Q: The target is the Sigma70_r4_2 region of an RNA polymerase protein from Tuwongella immobilis.

Target sequence: MEESEWARLLKPLTPHQRKILSLRYRIGLSEKEVAIMLGLSESTIGTTCAHCIRELRSLFSHTNTRLAAAS

Starting antibody Fv, with heavy (HC) and light (LC) chains each numbered sequentially: VH: EVKLEESGGGLVQPGGSMKLSCAASGFNIQFHDIDWVRQSPEKGLEWVAEIKDIMEGGAIHYAESVKGRFTVSRDDSKSSVYLQMNSLRAEDTGIYYCSGFDYQYWGQGTLVTVSA VL: QVVLTQSPGIMSASPGEKVTITCSASSSVDYMYWFQQKPGTSPKLWIYSTMFLASGVPARFRGSGSGTSYSLTISRMEAEDAATYYCQQTDEYPYTFGGGTKLEIK

The predicted pose of the binder on its target:
């Protein structure tokens, strides 16, 4: 996915949420690797990702199914 | 557990200087943005400055009212962010908060009083 | 800079009453943050990115709006909702807050 398209899709999220999703899904780091980098628990990364995907799905439920498929 | 704690406030005369500290624990401060926000009865909440995480080069942004007088710095080895305040004015009086995780976490605040 | 004007400055509501607080921006912004503050405490993130409730915020709260017009709504006022509410934009520097709306319980 193009970087500009990625930034557009994540625009509704906070910078903190976008950072986590980008490290997880654009860069491809595991939940453990992101947790170590940010100094947070692995479970915090996992729940943040799941929460963010639900929020994006809620915003795009009528017109965009790509993020729903990613979850 | 993510925590932020401000310190260094107190009484200072106009034209004086003061340095505030924001101590962070429970996360790796270098990968997170930190904002300074102040509050007074006259102005309510006022954003003061932001230091971005290291992935954005640690870029620093200031409110116009403090630009040239205030300086933000970061010491990752002490898990701390600092606000150096110079040429203080009466209108700088207020409670100073540091905040992280896009305002999800706030310290308790430290009072700065600028009075003759 | 983007000036945020909150309305009303002060209001009262009875328990169970619907409450709406507005935030008007001097130029278009994409999203609005809302904070709740009670006396003697730090501000708390209440609503982020216009419509999402922060952790622990009751479901009776709702955020909405776009462009230059944003609102925070409480479907049914509770005594614990009495507080001052601030809106904030972070679309562009300098970030700016609204002047606050003090919400009191009747």
């Amino acid at each position: 996915m193009e970087e500009s398209e990625w930034a557009r899709l994540l625009k509704p999220l906070t910078p903190h949420q976008r950072k986590i999703l980008s490290l997880r899904y654009r860069i491809g780091l595991s939940e453990k690797e992101v947790a170590i980098m940010l100094g947070l628990s692995e479970s915090t990364i996992g729940t943040t990702c799941a929460h963010c995907i639900r929020e994006l799905r809620s915003l795009f439920s009528h017109t965009n199914t790509r993020l729903a498929a990613a979850s | 557990e993510v925590k932020l704690e401000e310190s260094g406030g107190g009484l200072v005369q106009p034209g004086g200087s003061m340095k505030l500290s924001c101590a962070a624990s429970g996360f790796n401060i270098q990968f997170h943005d930190i904002d300074w926000v102040r509050q007074s009865p006259e102005k309510g909440l006022e954003w003061v400055a932001e230091i971005k995480d290291i992935m954005e080069g640690g870029a620093i942004h200031y409110a116009e009212s403090v630009k040239g007088r205030f300086t933000v710095s970061r010491d990752d080895s002490k898990s701390s962010v600092y606000l150096q305040m110079n040429s203080l004015r009466a209108e700088d009086t207020g409670i100073y908060y540091c905040s992280g995780f896009d305002y999800q976490y706030w310290g308790q605040g430290t009072l700065v009083t600028v009075s003759a | 800079q983007v000036v945020l004007t909150q309305s009303p400055g002060i209001m009262s509501a009875s328990p169970g009453e619907k409450v709406t607080i507005t935030c008007s921006a001097s130029s278009s912004v994409d999203y609005m943050y809302w904070f709740q503050q009670k006396p003697g405490t730090s501000p708390k993130l209440w609503i982020y990115s216009t419509m999402f409730l922060a952790s622990g915020v009751p479901a009776r709260f709702r955020g909405s709006g776009s462009g230059t017009s944003y609102s925070l709504t409480i479907s049914r006022m509770e005594a614990e909702d009495a507080a001052t509410y601030y809106c904030q934009q972070t679309d562009e520097y300098p970030y700016t807050f609204g002047g606050g709306t003090k919400l009191e319980i009747k």

A: All structures and outcomes here are computed predictions, untested by experiment.

Q: Does the first step, HC Phe27Leu with HC Phe31His in CDR-H1, sacrifice binding strength?

A: Yes, predicted strength drops, so the starting design remains the baseline. HC Phe31 rests against target Met37 and Leu38 while its backbone hydrogen-bonds to target Lys19, and HC Phe27 grazes target Leu38, Gly39 and Leu40. The variant cannot be placed reliably on the target. Polar histidine may suit that greasy patch poorly, but either mutation could be responsible.

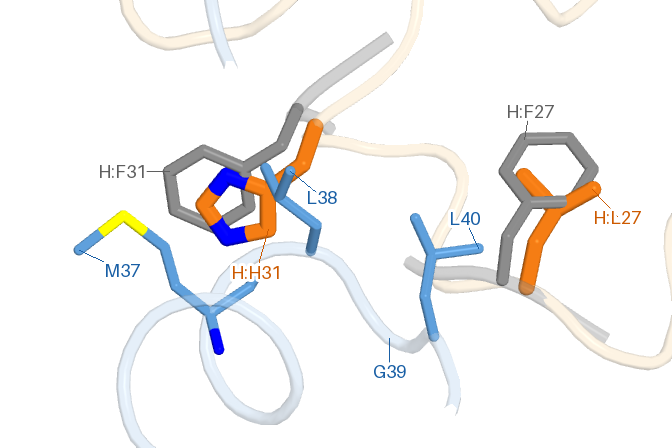
HC Phe27Leu and Phe31His near target Met37 through Leu40, with old side chains gray, new ones orange and target residues blue. In every panel, a dashed line is a polar contact in that particular model; only those that persist from model to model count as bonds in the text.

Q: Claim: the HC Phe31Tyr variant is a better binder than the baseline. Agree or disagree?

A: Agree, it is predicted to bind better and becomes the baseline. Tyrosine keeps the backbone bond to target Lys19 and the contact with Met37 and Leu38. It adds a hydroxyl to the same aromatic ring, but no new contact explains the gain.

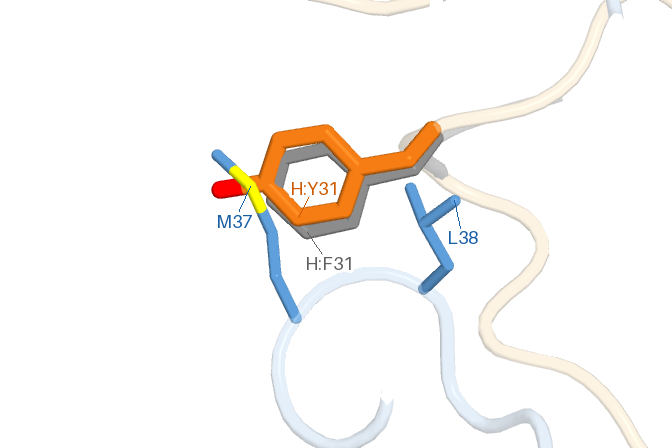
HC Phe31Tyr beside target Met37 and Leu38.

Q: Good or bad for binding: LC Tyr31Met in CDR-L1?

A: Neither, by prediction, so tyrosine stays. Both side chains lie against target Lys11 and Pro12, which suggests that a flexible nonpolar chain covers this spot about as well as a ring.

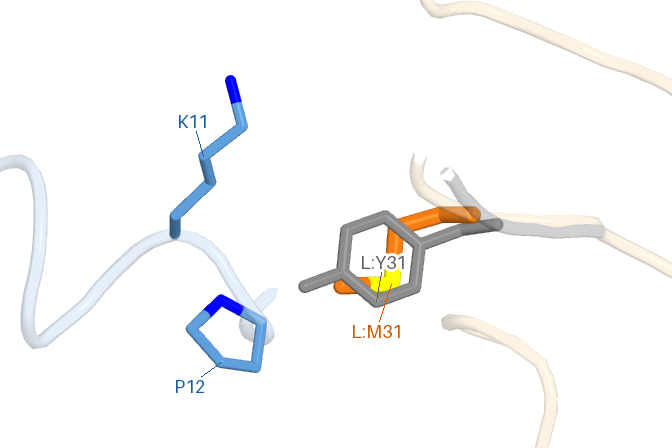
LC Tyr31Met beside target Lys11 and Pro12.

Q: What is the expected affinity change for HC Tyr31Lys?

A: A large predicted decrease, with no dependable binding arrangement. The mutation replaces the ring lying on target Met37 and Leu38 with a flexible, positively charged chain. That probably covers these hydrophobic residues poorly, and it may also repel target Lys19.

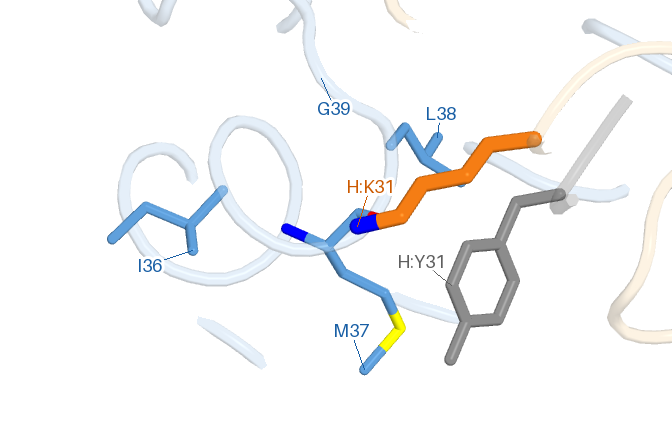
HC Tyr31Lys with target Ile36, Met37, Leu38 and Gly39.

Q: Does LC Tyr33Arg together with LC Phe52Asn improve binding to the target?

A: No, predicted binding is far worse. In the baseline, LC Tyr33 in CDR-L1 brushes target Thr14 and Pro15, and LC Phe52 in CDR-L2 leans on target Glu55 and Leu59. The variant's position is too uncertain to read contacts from. Small, polar asparagine could leave the leucine uncovered, or arginine's charge could be unwelcome, and this step cannot separate the two.

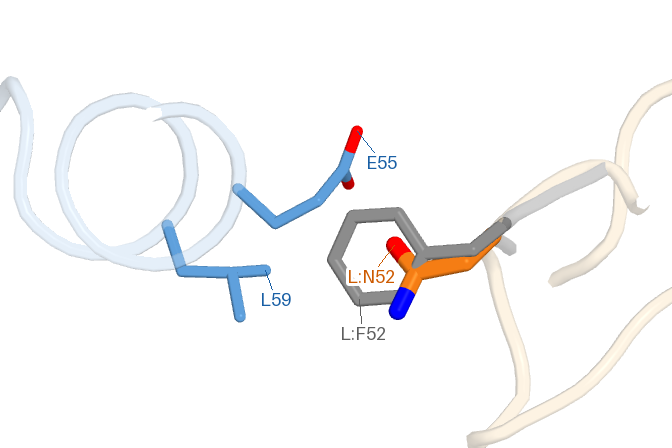
LC Phe52Asn beside target Glu55 and Leu59.

Q: Does LC Tyr33Phe sacrifice binding strength?

A: Yes, modelled strength falls, and the baseline holds. Without the hydroxyl, the ring still skims target Thr14 but no longer reaches Pro15. So faint a contact is a thin explanation, and the hydroxyl may also help organize the antibody's own loops.

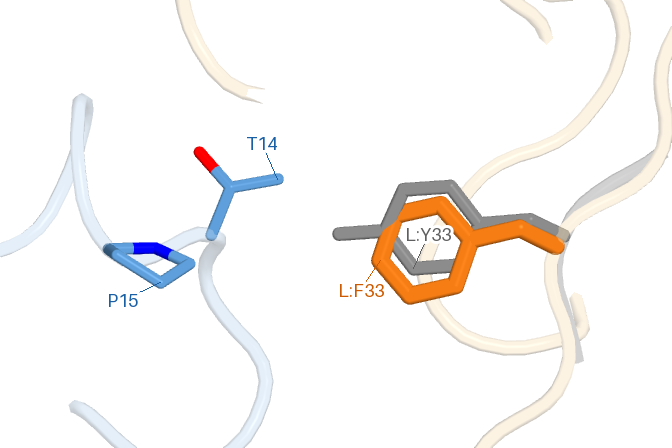
LC Tyr33Phe near target Thr14 and Pro15.

Q: Claim: HC Asn28Thr, in CDR-H1, makes a better binder than the baseline. Agree or disagree?

A: Disagree; it is predicted to bind worse. Both residues nestle against target Leu38 and share a backbone-to-backbone hydrogen bond with it. However, asparagine's side chain bonds to the target backbone at Met37, whereas threonine's bonds at Gly39. The longer amide seems a better match for this stretch than a short, branched alcohol.

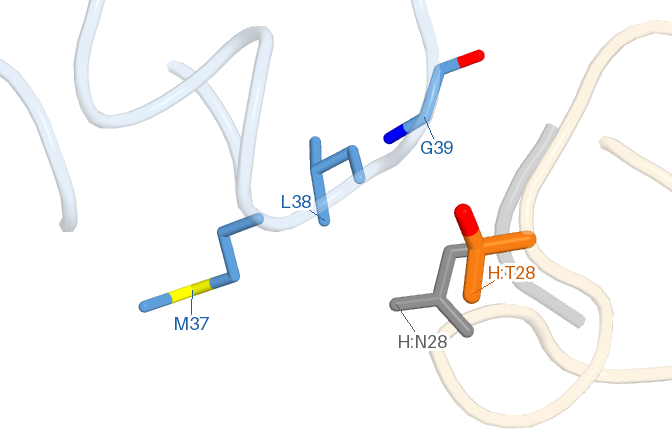
HC Asn28Thr with target Met37, Leu38 and Gly39.

Q: Good or bad for binding: HC Tyr31Gly?

A: Very bad, in the prediction, and no trustworthy complex emerges. Glycine could in principle keep the backbone bond to target Lys19, but it has no side chain to cover Met37 and Leu38, and it may loosen the loop. Alongside the lysine result, this points to a need for an aromatic ring.

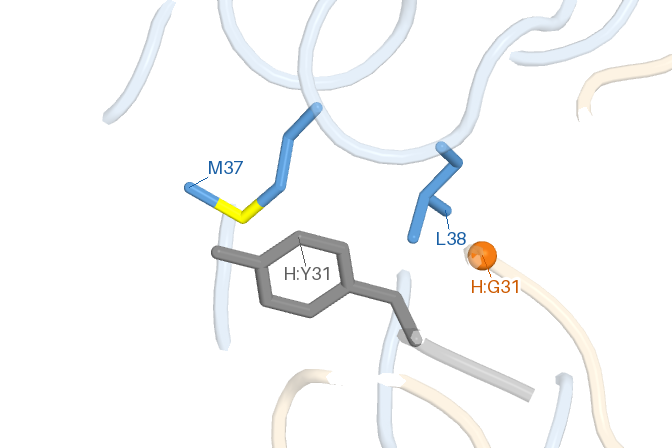
HC Tyr31Gly beside target Met37 and Leu38.

Q: What is the expected affinity change for HC Phe27Trp?

A: A steep computed decrease. Phenylalanine only just reaches target Leu38, Gly39 and Leu40, yet with tryptophan the antibody has no reliable placement. This position often tucks inward to support CDR-H1, so the larger ring may distort the loop carrying HC Asn28 and Tyr31.

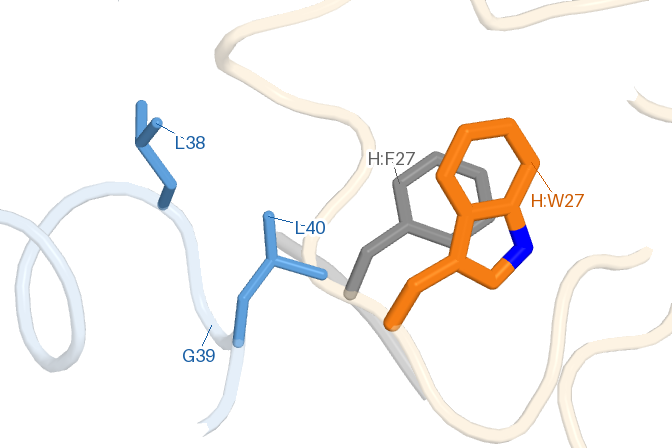
HC Phe27Trp, overlaid on the earlier design's pose, near target Leu38, Gly39 and Leu40.

Q: Does HC Phe101Ile, in CDR-H3, improve binding?

A: Yes, predicted binding improves, and this is the new baseline. Phenylalanine touches target His16 and Leu40, while isoleucine keeps only His16. Next door, HC Asp102 gains a hydrogen bond to target Thr14 and loses contact with Pro15. The smaller hydrophobic side chain may let the loop settle where that aspartate bonds more favorably.

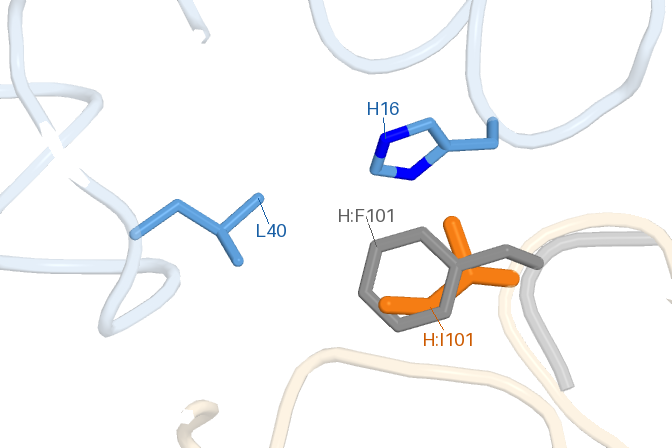
HC Phe101Ile with target His16 and Leu40.

Q: Does HC Met55Leu, in CDR-H2, sacrifice binding strength?

A: No, predicted strength is preserved, though without a gain the baseline keeps methionine. Either residue lies along target Lys19, whose hydrocarbon stem presumably accepts both of these similarly sized nonpolar chains.

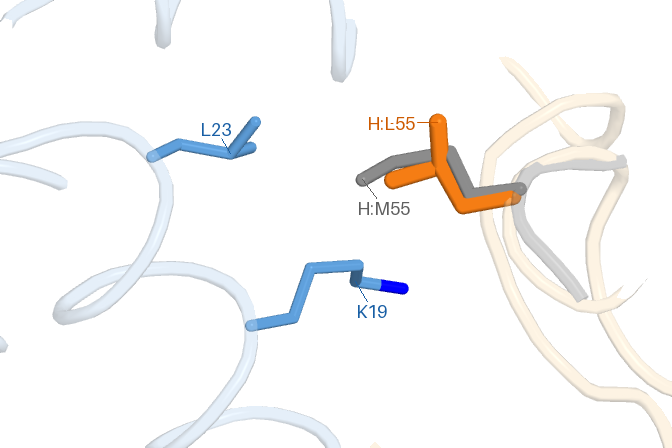
HC Met55Leu near target Lys19 and Leu23.

Q: Claim: HC Ile101Lys with LC Tyr48Phe beats the baseline. Agree or disagree?

A: Disagree; it is expected to bind far worse, and its binding geometry is unresolved. LC Tyr48, a framework residue, sits against target Thr14 and Glu55 and hydrogen-bonds to Gln17, His51 and Glu55. Phenylalanine lacks the hydroxyl for those bonds. Lysine, meanwhile, brings a charge to where HC Ile101 meets target His16. Both are plausible costs, and neither is isolated.

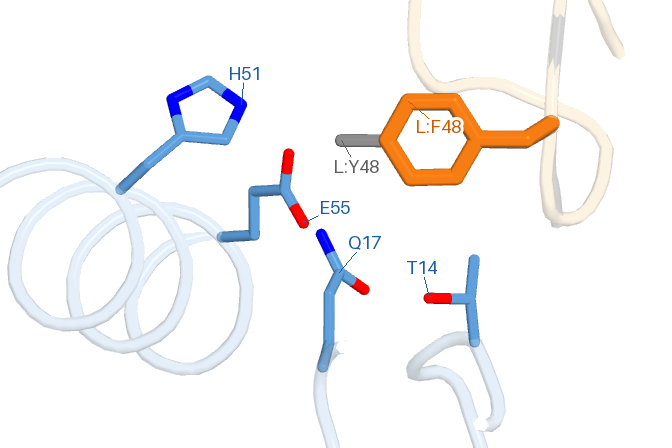
LC Tyr48Phe, overlaid on the earlier design's pose, with target Thr14, Gln17, His51 and Glu55.

Q: Good or bad for binding: HC Asp53Gly plus LC Phe52Tyr?

A: Bad, as modelled, so neither is kept. Glycine removes the salt bridge from HC Asp53 in CDR-H2 to target Lys19 and makes no lasting contact, although HC Glu56 pairs with that lysine instead. LC Tyr52 still meets target Glu55, but both it and LC Met51 lose target Leu59. The cost could come from uncovering the leucine, from a poorer substitute bridge, or from both.

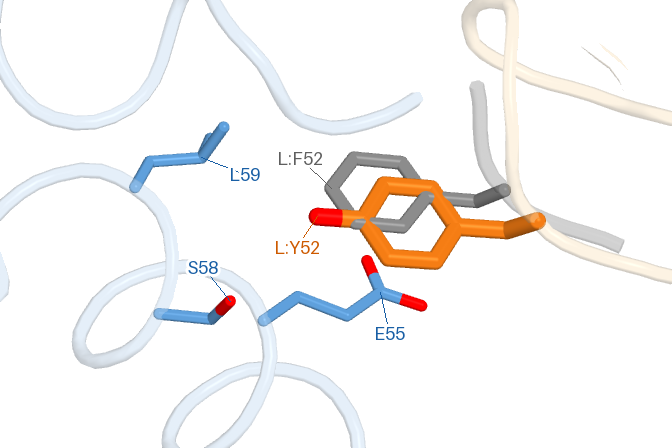
LC Phe52Tyr with target Glu55, Ser58 and Leu59.

Q: What affinity change is expected for LC Ser49Ala in CDR-L2?

A: A predicted decrease. Serine hydrogen-bonds to the backbone of target Pro12, whereas alanine makes only glancing contact there. The two differ by just a hydroxyl, so the lost bond is the likely cause.

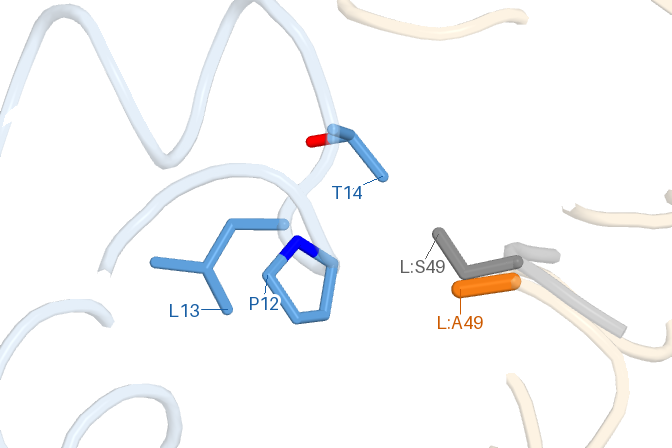
LC Ser49Ala near target Pro12, Leu13 and Thr14.

Q: Does HC Phe27Leu with HC Ile29Val improve binding?

A: Yes, the pair is predicted to bind better and joins the baseline. HC Leu27 grazes target Leu38 through Leu40 as phenylalanine does, and neither residue at HC position 29 holds a contact with the target. The differences appear elsewhere: HC Asn28 gains a hydrogen bond to the backbone of target Ile36 and contact with Gly39, HC His32 reaches target Leu40, and LC Tyr48 loses its bond to target Gln17.

Smaller supporting side chains may let CDR-H1 fit more closely, though neither mutation can take sole credit. HC Leu27 also features in the first step, so its company appears to matter.

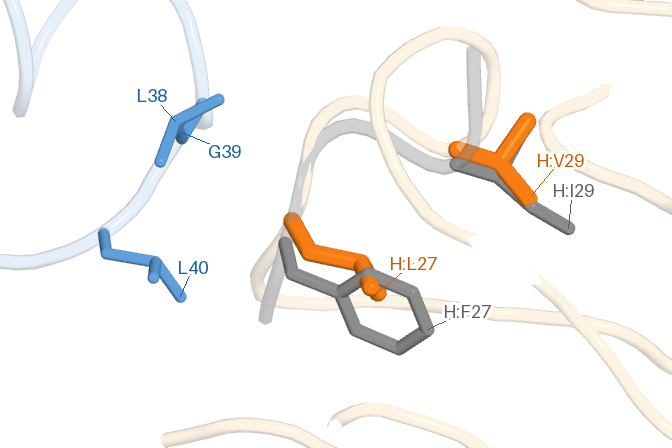
HC Phe27Leu and Ile29Val near target Leu38, Gly39 and Leu40.

Q: On this baseline, does HC Met55Leu sacrifice binding strength?

A: No, computed strength is again about the same, and methionine stays. Both side chains still rest on target Lys19, so the CDR-H1 mutations seem to leave this position's tolerance intact.

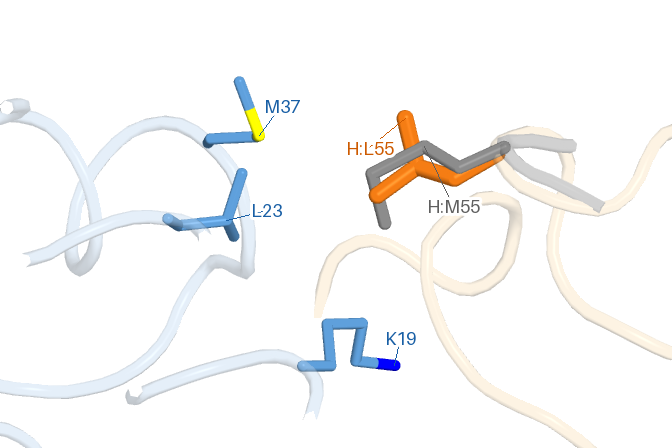
HC Met55Leu with target Lys19, Leu23 and Met37.

Q: Which design is best overall?

A: The one carrying HC Phe27Leu, Ile29Val, Phe31Tyr and Phe101Ile, with the LC unchanged. It is predicted to bind far better than the start, and its interface is modelled with confidence.

Final sequence: VH: EVKLEESGGGLVQPGGSMKLSCAASGLNVQYHDIDWVRQSPEKGLEWVAEIKDIMEGGAIHYAESVKGRFTVSRDDSKSSVYLQMNSLRAEDTGIYYCSGIDYQYWGQGTLVTVSA VL: QVVLTQSPGIMSASPGEKVTITCSASSSVDYMYWFQQKPGTSPKLWIYSTMFLASGVPARFRGSGSGTSYSLTISRMEAEDAATYYCQQTDEYPYTFGGGTKLEIK

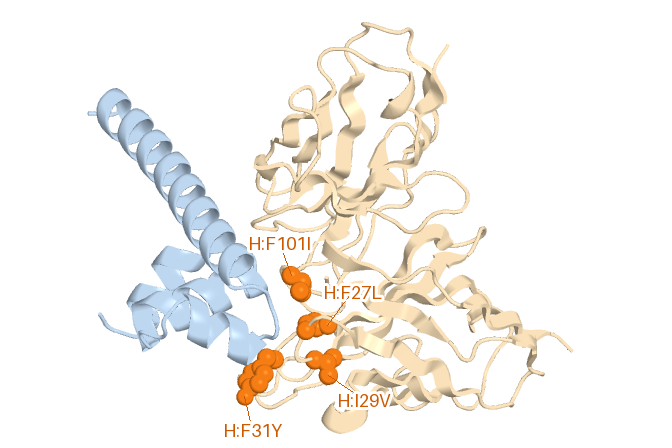
The whole final complex, with the target pale blue, the binder pale orange and side chains that differ from the start as orange spheres.

Q: What does this target want from a binder?

A: Around target Ile36 through Leu40, the predictions favor hydrophobic cover combined with hydrogen bonds to the target backbone. That means an aromatic ring at HC 31, preferably tyrosine, with HC Asn28 and His32 supplying the bonds and the compact HC Leu27 and Val29 pair behind them. Near target Thr14 and His16, they favor nonpolar HC Ile101 beside hydrogen-bonding HC Asp102. Target Lys19 takes a salt bridge from HC Asp53 and accepts methionine or leucine at HC 55.

On the LC, the favored design has hydroxyls at Tyr48, for target His51 and Glu55, and at Ser49, for the target Pro12 backbone. LC Met51 and Phe52 cover target Leu59, LC Asp30 pairs with target Lys11, and either tyrosine or methionine serves at LC 31.

The predictions argue against lysine or glycine at HC 31, tryptophan at HC 27, threonine at HC 28, and removing the hydroxyl from LC Tyr33 or Ser49. HC His31, Gly53 and Lys101 and LC Arg33, Phe48, Asn52 and Tyr52 appear only in unfavorable pairs, so they call for caution, but their individual effects are unknown.